Biochemist: The target is the activation domain of vitamin B12 dependent methionine synthase from Faecalicoccus.

Target sequence: MIQVNEKEVYRYLGYRNQTPDASILEQIQSCMEQMQQCTPKFVMKEFDLKQCGEDLYFSSVHIHSKDLSKNLKGCEKIVCLATTLGIVPDRLIARANIQNKAQSVILQALGCAMIEAYTDQINEQIKIDARQRGYCCRPRYSCGYGDCALAHQRDFIRILDMPKTIGVTLTQGDLMVPYKSVTAMIGLTREANQDLAGSCQQCEKTDCMYRKG

Starting binder: GREFREAEAILERLLREGKMKLPVYQDARQALEAGDRDLVLDSLIFQVRVKLDDGELSERRAERAEEIYREAAERDDFAEIVRELAELLRSR

Modelled complex:
């Protein structure tokens, strides 16, 4: 099951380095119990990556993106990942909106924290497996970020067969249903982690490449 | 209507600029399509709070966002509320 980081929930709710009072903590704990009923799923596939300037090619996908190209600089393979918490969080939030607005807010924050934690968990396993094969992973990059169009979610539906494999579909606006879902691209490179994070200095100024925020 | 399209465009721009994470963007867009204004604003304030904690938003801007969020129930100009919160997220 997903390990829920209560501090992430607190951050979304505005409790910076504070503990909520007992009444709110009880509501958070109740929401966490309800959310433990979800069954997270993921699907991923690895492809050879071809880069031509700002154009990226893998499987049957073509993306033109300056920002994604910076993220994927030096990568020779790409992992396409999709994760979801499934329909349970959507149902819980919808019911809470009618019955208990305070719980609805908590459930929304918790769902965001949970899908990020689940995606981080899968991402870490990808990094471990890649390391054993001599690869380093770039930070994950989602459709819709920068100049990488959200419409590329349609490519993920096709190449990962997301409706059949994890029960995720797209709306007309390229939003995933169920809501608590993530798509991501993770580049694999044999180069050590350098300034390939797509900062404005991809970059002759190498002294900033490991500036960790 | 017009308010919907304005809010939709604002949210999409936040996603493109990296000011809103994909899952939060999806929550906001689904809330908008459902007509649930409160959940749209919740999604925006969630991002403000995370950015403040990460040091990517000043205390002054975050406090202004919280004021707008607290007072939103007394306003009926939803698209402007969304625009005001989004501008605070787009600045440093």
């Amino acid at each position: 099951m997903i390990q829920v980081n209560e501090k992430e929930v607190y951050r979304y709710l505005g409790y910076r380095n504070q503990t909520p009072d007992a009444s709110i903590l009880e509501q958070i704990q109740s929401c966490m119990e309800q959310m433990q009923q979800c069954t997270p799923k993921f699907v991923m596939k690895e492809f050879d990556l071809k880069q031509c300037g700002e154009d990226l090619y893998f499987s049957s996908v073509h993306i033109h993106s300056k920002d994604l190209s910076k993220n994927l600089k030096g990568c020779e393979k790409i992992v396409c990942l999709a994760t979801t918490l499934g329909i349970v969080p959507d149902r819980l939030i919808a019911r809470a909106n009618i019955q208990n607005k305070a719980q609805s807010v908590i459930l929304q924050a918790l769902g965001c924290a949970m899908i990020e934690a689940y995606t981080d968990q899968i991402n870490e396993q990808i990094k471990i497996d890649a390391r054993q094969r001599g690869y380093c992973c770039r930070p994950r990059y989602s459709c819709g970020y920068g100049d990488c169009a959200l419409a590329h979610q349609r490519d993920f539906i096709r190449i990962l067969d997301m409706p059949k494999t994890i029960g995720v579909t797209l709306t007309q606006g390229d939003l995933m249903v169920p809501y608590k879902s993530v798509t991501a691209m993770i580049g694999l490179t044999r180069e050590a982690n350098q300034d390939l994070a797509g900062s404005c200095q991809q970059c002759e100024k190498t002294d900033c490449m490991y500036r960790k925020g | 209507g017009r308010e919907f399209r304005e809010a939709e465009a604002i949210l999409e721009r936040l996603l493109r600029e990296g000011k809103m994470k994909l899952p939060v963007y999806q929550d906001a867009r689904q809330a908008l399509e459902a007509g649930d204004r409160d959940l749209v604003l919740d999604s925006l304030i969630f991002q403000v709070r995370v950015k403040l904690d990460d040091g990517e938003l000043s205390e002054r801007r975050a406090e202004r966002a919280e004021e707008i969020y607290r007072e939103a129930a007394e306003r009926d100009d939803f698209a402007e509320i969304v625009r005001e919160l989004a501008e605070l997220l787009r600045s440093r």

Structural biologist: All structures and binding effects here are computed estimates that only experiments could confirm.

Biochemist: Does L22K/D27N/D38P/R49Q leave binding intact?

Structural biologist: No, it severely impairs predicted binding. K22 finds new hydrogen bonds, but N27 and P38 give up salt bridges to target K180 and K101. Q49 also loses the arginine's hydrogen bonds to the backbone of target Y12 and L13. Any of these losses could contribute, and the starting design remains the incumbent.

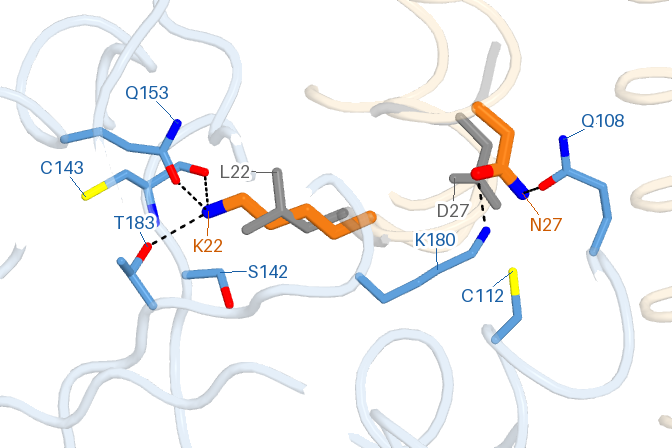
L22K and D27N near target C143, Q153 and K180, with old side chains gray, new ones orange and target residues blue. Only one of the repeated predictions is pictured each time, with dashes for its possible hydrogen bonds; the description keeps to bonds found in a majority of the models.

Biochemist: What happens to binding if we go with V50L?

Structural biologist: It is predicted to improve. In the binder's third helix, valine packs against target Y12, while the longer leucine also reaches R11, probably covering that helix better. Binder D53 gains a salt bridge to target R16 as well. This mutant becomes the incumbent.

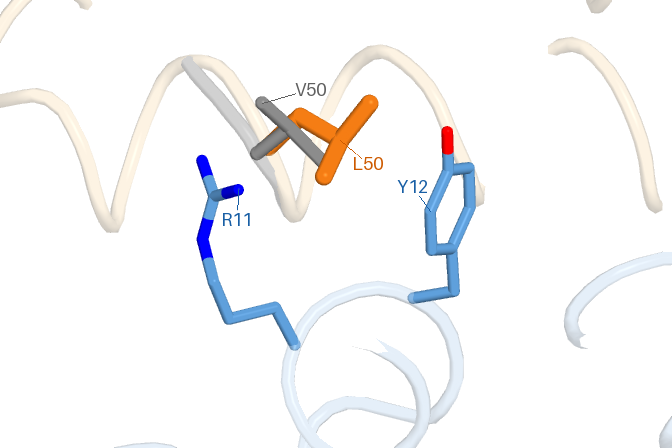
V50L beside target R11 and Y12.

Biochemist: E33D/R49M would impair recognition of the target. True?

Structural biologist: True, predicted recognition suffers badly. Position 33 only grazes target L175 either way, so suspicion falls on M49. It leaves target L13 and G14 for R16 and cannot donate arginine's hydrogen bond to the Y12 backbone.

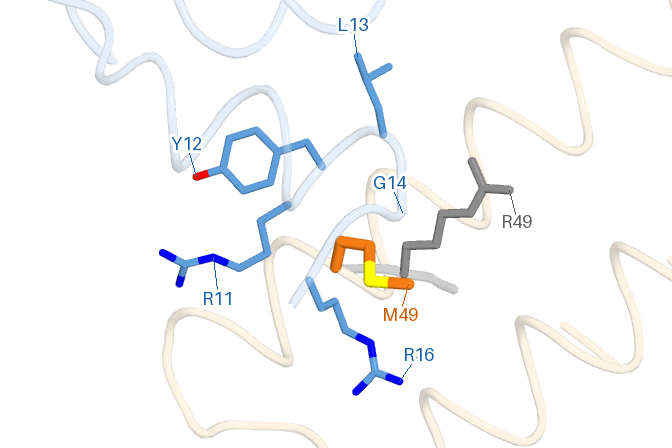
R49M near target Y12, L13, G14 and R16.

Biochemist: Is L22R/V24L a stronger or weaker binder than the incumbent?

Structural biologist: Stronger, by prediction, so both changes in the second helix are kept. L24 packs against target Y12 and C112, which valine scarcely reaches. R22 still lies against target Y145 and hydrogen-bonds to the C143 backbone, while binder K21 gains a salt bridge to target E116. Either change could be responsible.

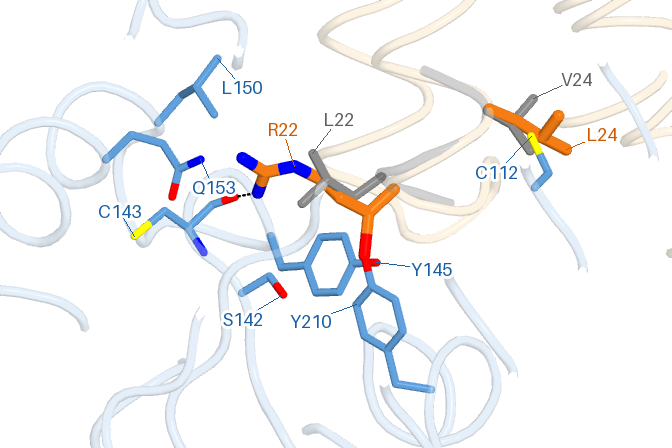
L22R and V24L with target C112, C143 and Y145.

Biochemist: Which direction does binding move with K21P/P23A/R49M/L50T?

Structural biologist: Sharply downward in the model, and the binder sits differently. Position 21 loses its salt bridge to target E116, position 23 leaves C112 and I115, and positions 49 and 50 abandon the region around Y12. Removing these anchors together probably undoes the original placement.

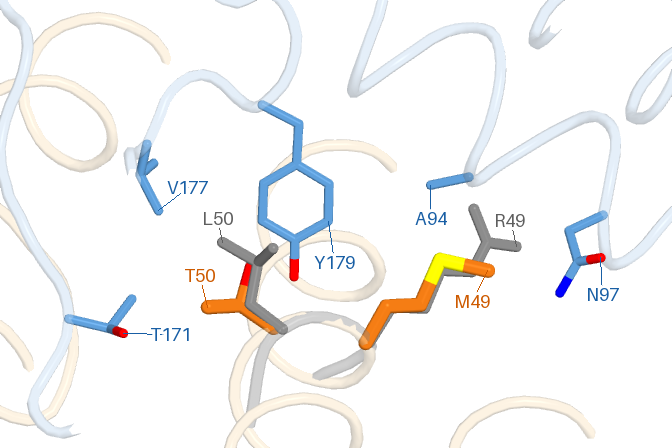
R49M and L50T near target A94, T171 and Y179, with the old binder laid onto the new pose.

Biochemist: Does L50I/D54S leave binding intact?

Structural biologist: No, predicted binding is impaired. I50 still packs against target R11 and Y12, but the short, neutral S54 loses the salt bridge to R11. Binder D53 also lets go of target R16. Poorer charge pairing is a plausible cause, though neither change is isolated.

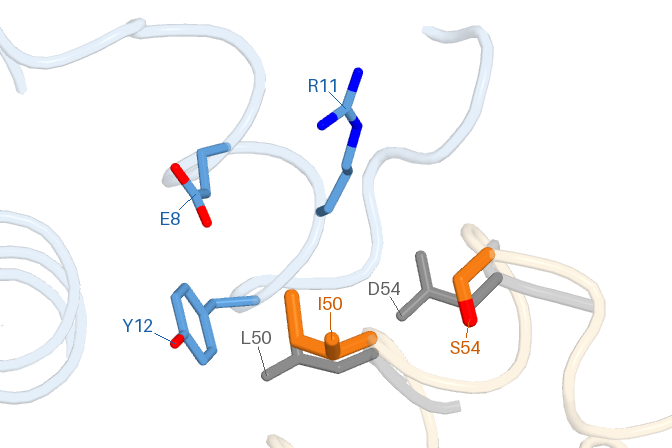
L50I and D54S near target E8, R11 and Y12.

Biochemist: What happens to binding with G18P/S43T?

Structural biologist: It gets much weaker in the prediction. T43 loses serine's hydrogen bond to target Q108. G18 hardly meets the target, but proline may distort its loop: nearby, binder R16 loses its backbone hydrogen bond to target G146, and binder K21 its salt bridge to target E116.

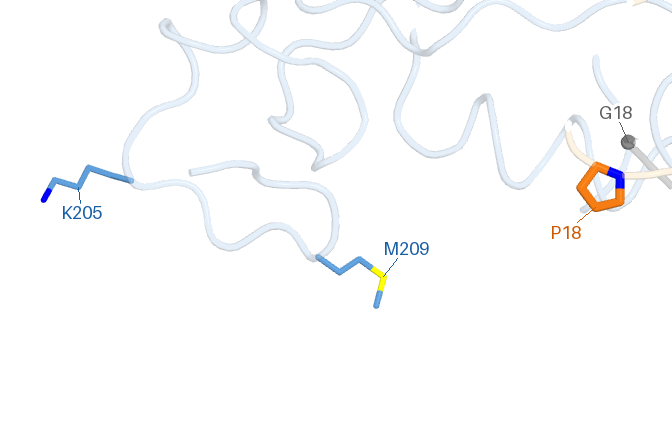
G18P near target K205 and M209.

Biochemist: F46Y/E59Q would impair recognition. True?

Structural biologist: True, the predicted loss is large. F46 nestles among target Y12, V105, Q108 and A109. Tyrosine hydrogen-bonds to the V105 backbone but loses Q108 and A109, suggesting a poor fit for its hydroxyl. Meanwhile Q59 reduces a salt bridge with target R16 to a hydrogen bond.

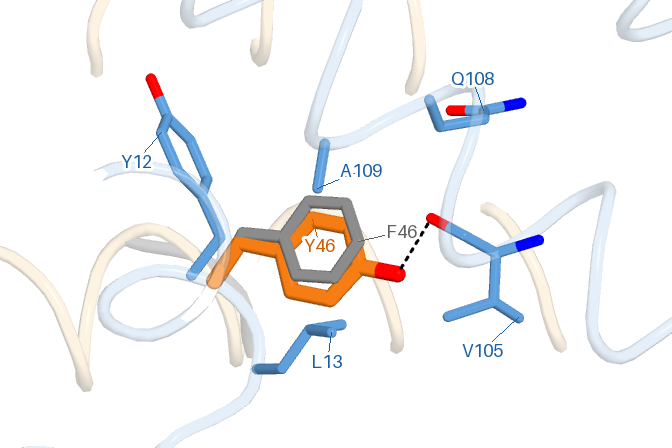
F46Y among target Y12, V105, Q108 and A109.

Biochemist: Is K21R/L50I stronger or weaker than the incumbent?

Structural biologist: Neither, it is predicted to be about on par, and the incumbent stays. R21 keeps the salt bridge to target E116 and reaches E8 and Y12, but nearby R11 may repel it. I50 retains leucine's partners, so isoleucine looks tolerable here.

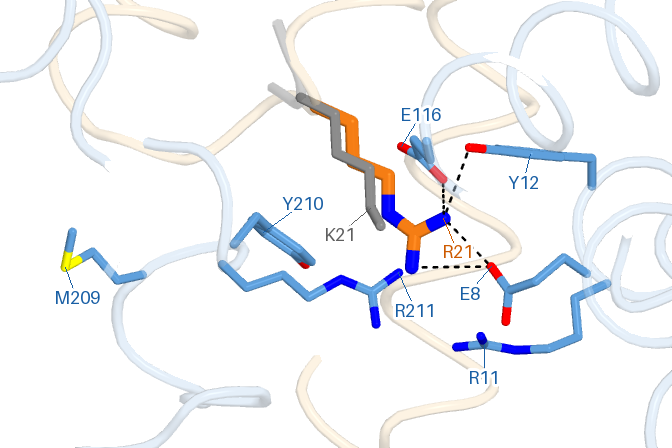
K21R among target E8, R11, Y12 and E116.

Biochemist: Which direction does binding move with L15A/Q30A/D42L/F78L?

Structural biologist: Upward, by prediction, and this becomes the incumbent. L42 trades a salt bridge to target K101 for packing on V105 and Q108. The binder shifts, perhaps because the alanines allow a closer approach: A15 still touches target Y145, the backbone of binder M20 and K21 hydrogen-bonds to that tyrosine, and A30 settles against target L175 and Y179. L78 makes no lasting contact. No single change can be credited.

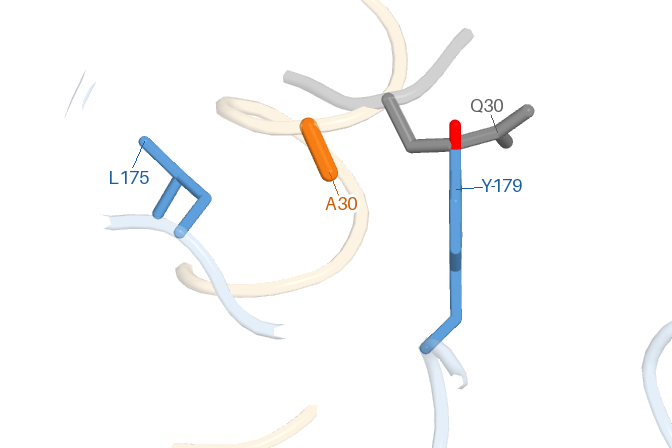
Q30A beside target L175 and Y179.

Biochemist: Does A15S/L24D leave binding intact?

Structural biologist: No, modelled binding is impaired despite new hydrogen bonds from S15 to the backbone of target G144 and from D24 to target Y12. Position 24 loses its packing on target C112, and binder M20 and K21 release target Y145. Placing a charge on this nonpolar patch is probably costly.

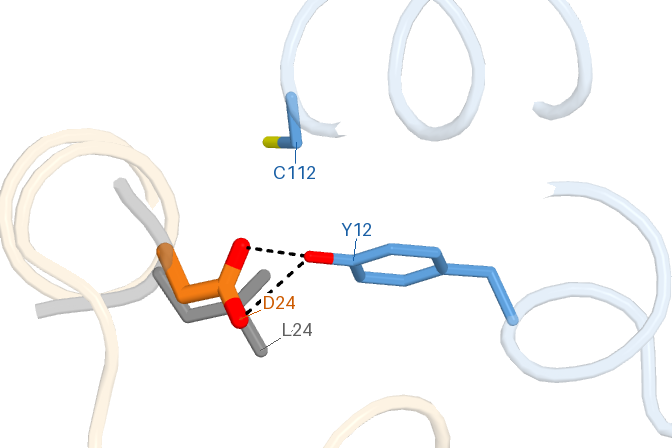
L24D beside target Y12 and C112.

Biochemist: What happens if we go with A30M/D54S?

Structural biologist: Predicted binding is roughly unchanged, so neither is kept. M30 extends alanine's packing to target T171, M176 and V177, while S54 again gives up target R11. The effects may cancel, or both may be small.

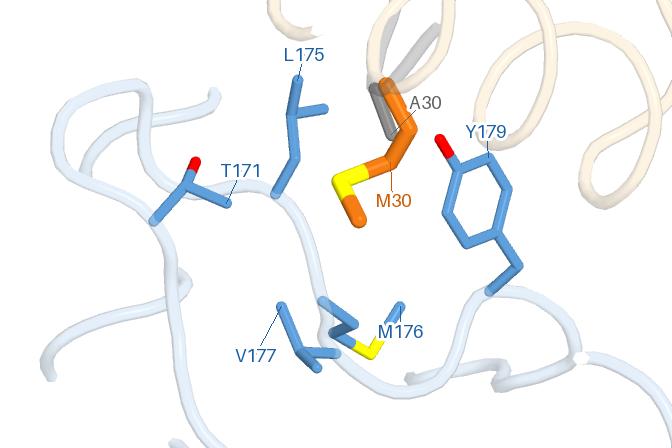
A30M among target T171, L175, M176, V177 and Y179.

Biochemist: A15Y/L24I/R49V/E59M would impair recognition. True?

Structural biologist: True, and the predicted drop is steep. Y15 adds packing on target G144, but I24 loses C112, V49 cannot hydrogen-bond to the Y12 backbone, and M59 forfeits the salt bridge to target R16. Nonpolar side chains seem poor substitutes for these charged ones, though the blame cannot be divided.

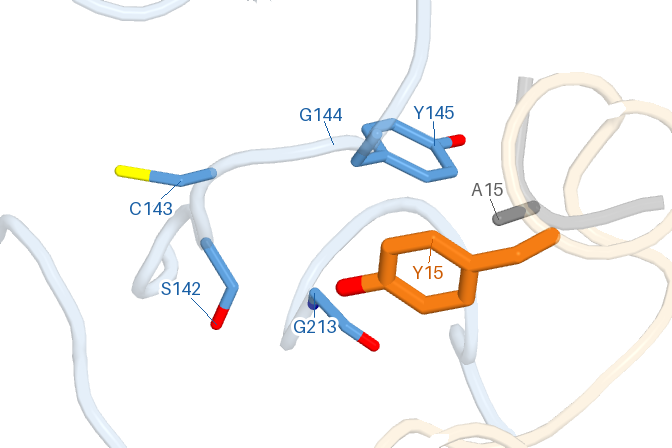
A15Y near target S142, G144 and Y145.

Biochemist: Is E33M/R49K/D54M/E59D stronger or weaker than the incumbent?

Structural biologist: Weaker, as modelled. K49 partly imitates arginine by hydrogen-bonding to the backbone of target L13, and D59 keeps the salt bridge to target R16. The cost may lie more with M33, which loses hydrogen bonds to target T171 and G173, and M54, which loses R11.

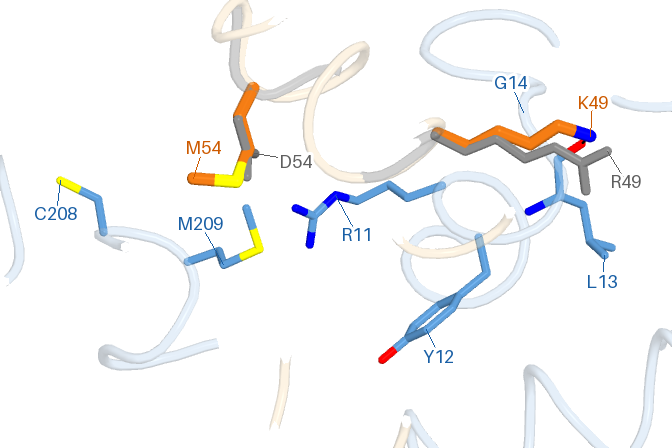
R49K and D54M near target R11, Y12, L13 and G14.

Biochemist: Which direction does binding move with E33Q/D38Y/R49E/E59N?

Structural biologist: Far downward in the prediction. Q33 loses its hydrogen bonds, and Y38 and N59 cannot form salt bridges with target K101 and R16. E49 merely brushes the Y12 region, where a negative charge probably suits the backbone carbonyls poorly.

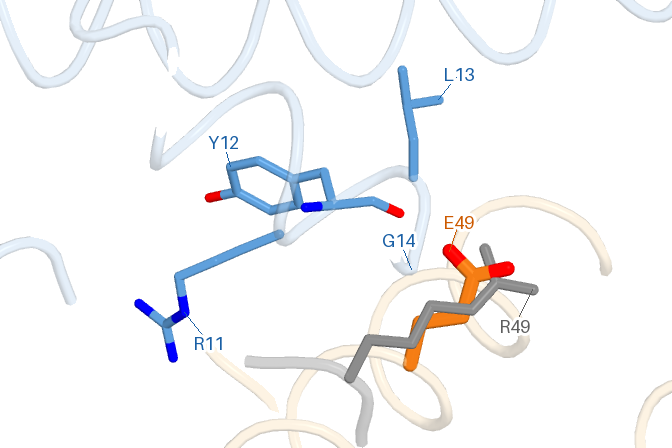
R49E near target R11, Y12, L13 and G14.

Biochemist: Does R22E/P23S/L50I/D53S leave binding intact?

Structural biologist: No, it impairs predicted binding. E22 keeps target S142 and Y145, though it loses R140. S23 largely gives up proline's packing on target C112, I115 and E116, and S53 replaces salt bridges to target R11 and R16 with a hydrogen bond to R11. These losses look likelier causes than I50, whose partners are unchanged.

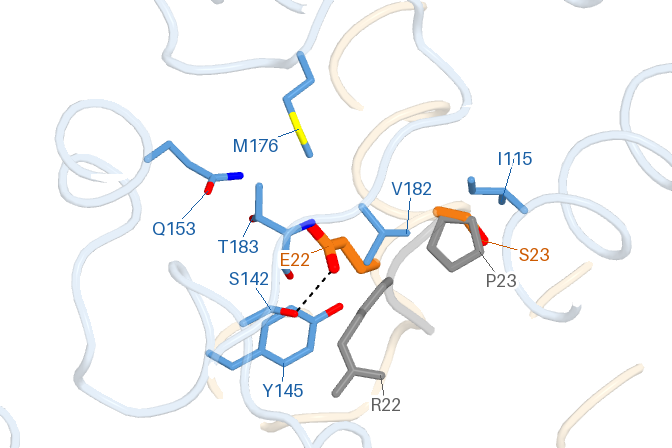
R22E and P23S near target I115, S142, Y145 and T183.

Biochemist: What happens to binding with L39Y?

Structural biologist: Nothing much, by prediction, and the incumbent stays. Both side chains pack on target Q108 and Y179. Tyrosine adds a hydrogen bond to K180, but binder A30 and D53 lose some packing, which may offset it.

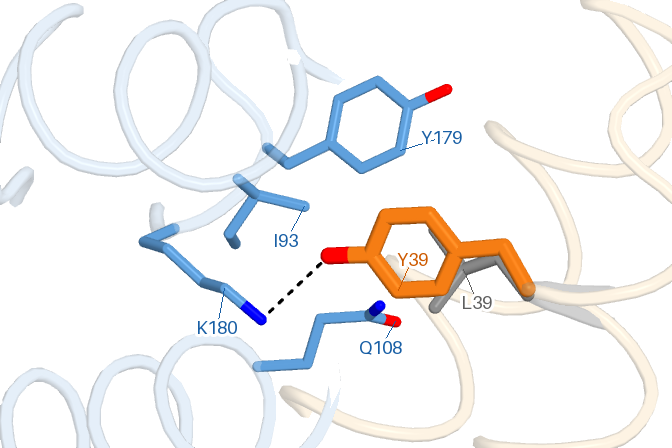
L39Y beside target Q108, Y179 and K180.

Biochemist: P23I would impair recognition. True?

Structural biologist: Not true, predicted recognition stays steady, though the change is not kept. Isoleucine covers target C112, I115 and E116 as proline does and also touches K180, while binder R22 loses some packing. Nonpolar bulk seems to matter here more than proline's ring.

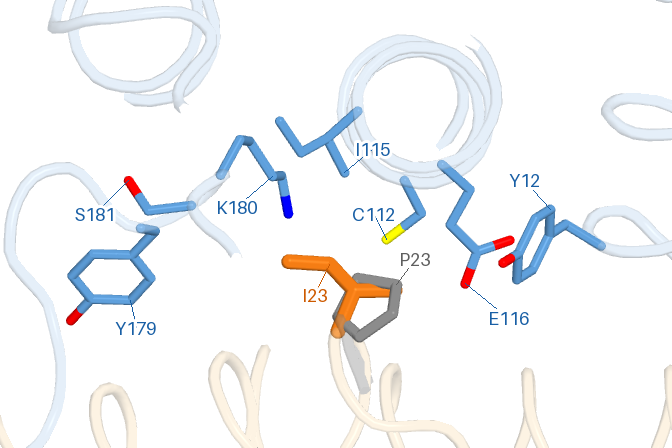
P23I among target C112, I115, E116 and K180.

Biochemist: Which design comes out best?

Structural biologist: The one carrying L15A/L22R/V24L/Q30A/D42L/V50L/F78L. It is predicted to bind far better than the start, with a confidently modelled interface.

Final binder: GREFREAEAILERLAREGKMKRPLYQDARAALEAGDRDLVLLSLIFQVRLKLDDGELSERRAERAEEIYREAAERDDLAEIVRELAELLRSR

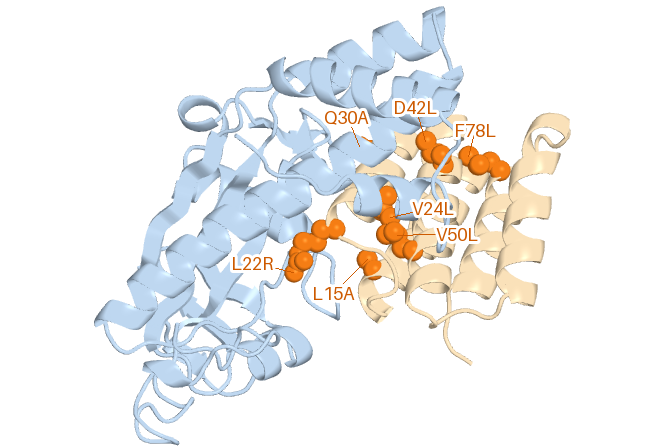
The final complex, with the target pale blue, the binder pale orange and side chains differing from the start as orange spheres.

Biochemist: So what does this target want from a binder?

Structural biologist: The predictions favor a nonpolar centre on the binder's second and third helices. P23 and L24 cover the area around target C112, L42 and F46 cover V105 and Q108, and L50 lies against R11 and Y12. Leucine over valine at 50 is the only gain traced to a single change. Isoleucine at 23 or tyrosine at 39 is tolerated without benefit.

Around that centre, they favor binder A15 and R22 against target Y145, A30 against L175 and Y179, and a positive residue at 21 near E116. Acidic side chains at binder positions 27, 38, 53, 54 and 59 suit the target's K180, K101, R11 and R16, and binder E33 hydrogen-bonds to target T171. Position 49 appears to need a long, positive hydrogen-bond donor for the backbone around target Y12: every mutant replacing that arginine fares worse, though each carries other changes.

With the same caveat, the predictions argue against proline at 18, small residues at 23, aspartate at 24, tyrosine at 46 and removing several salt bridges at once.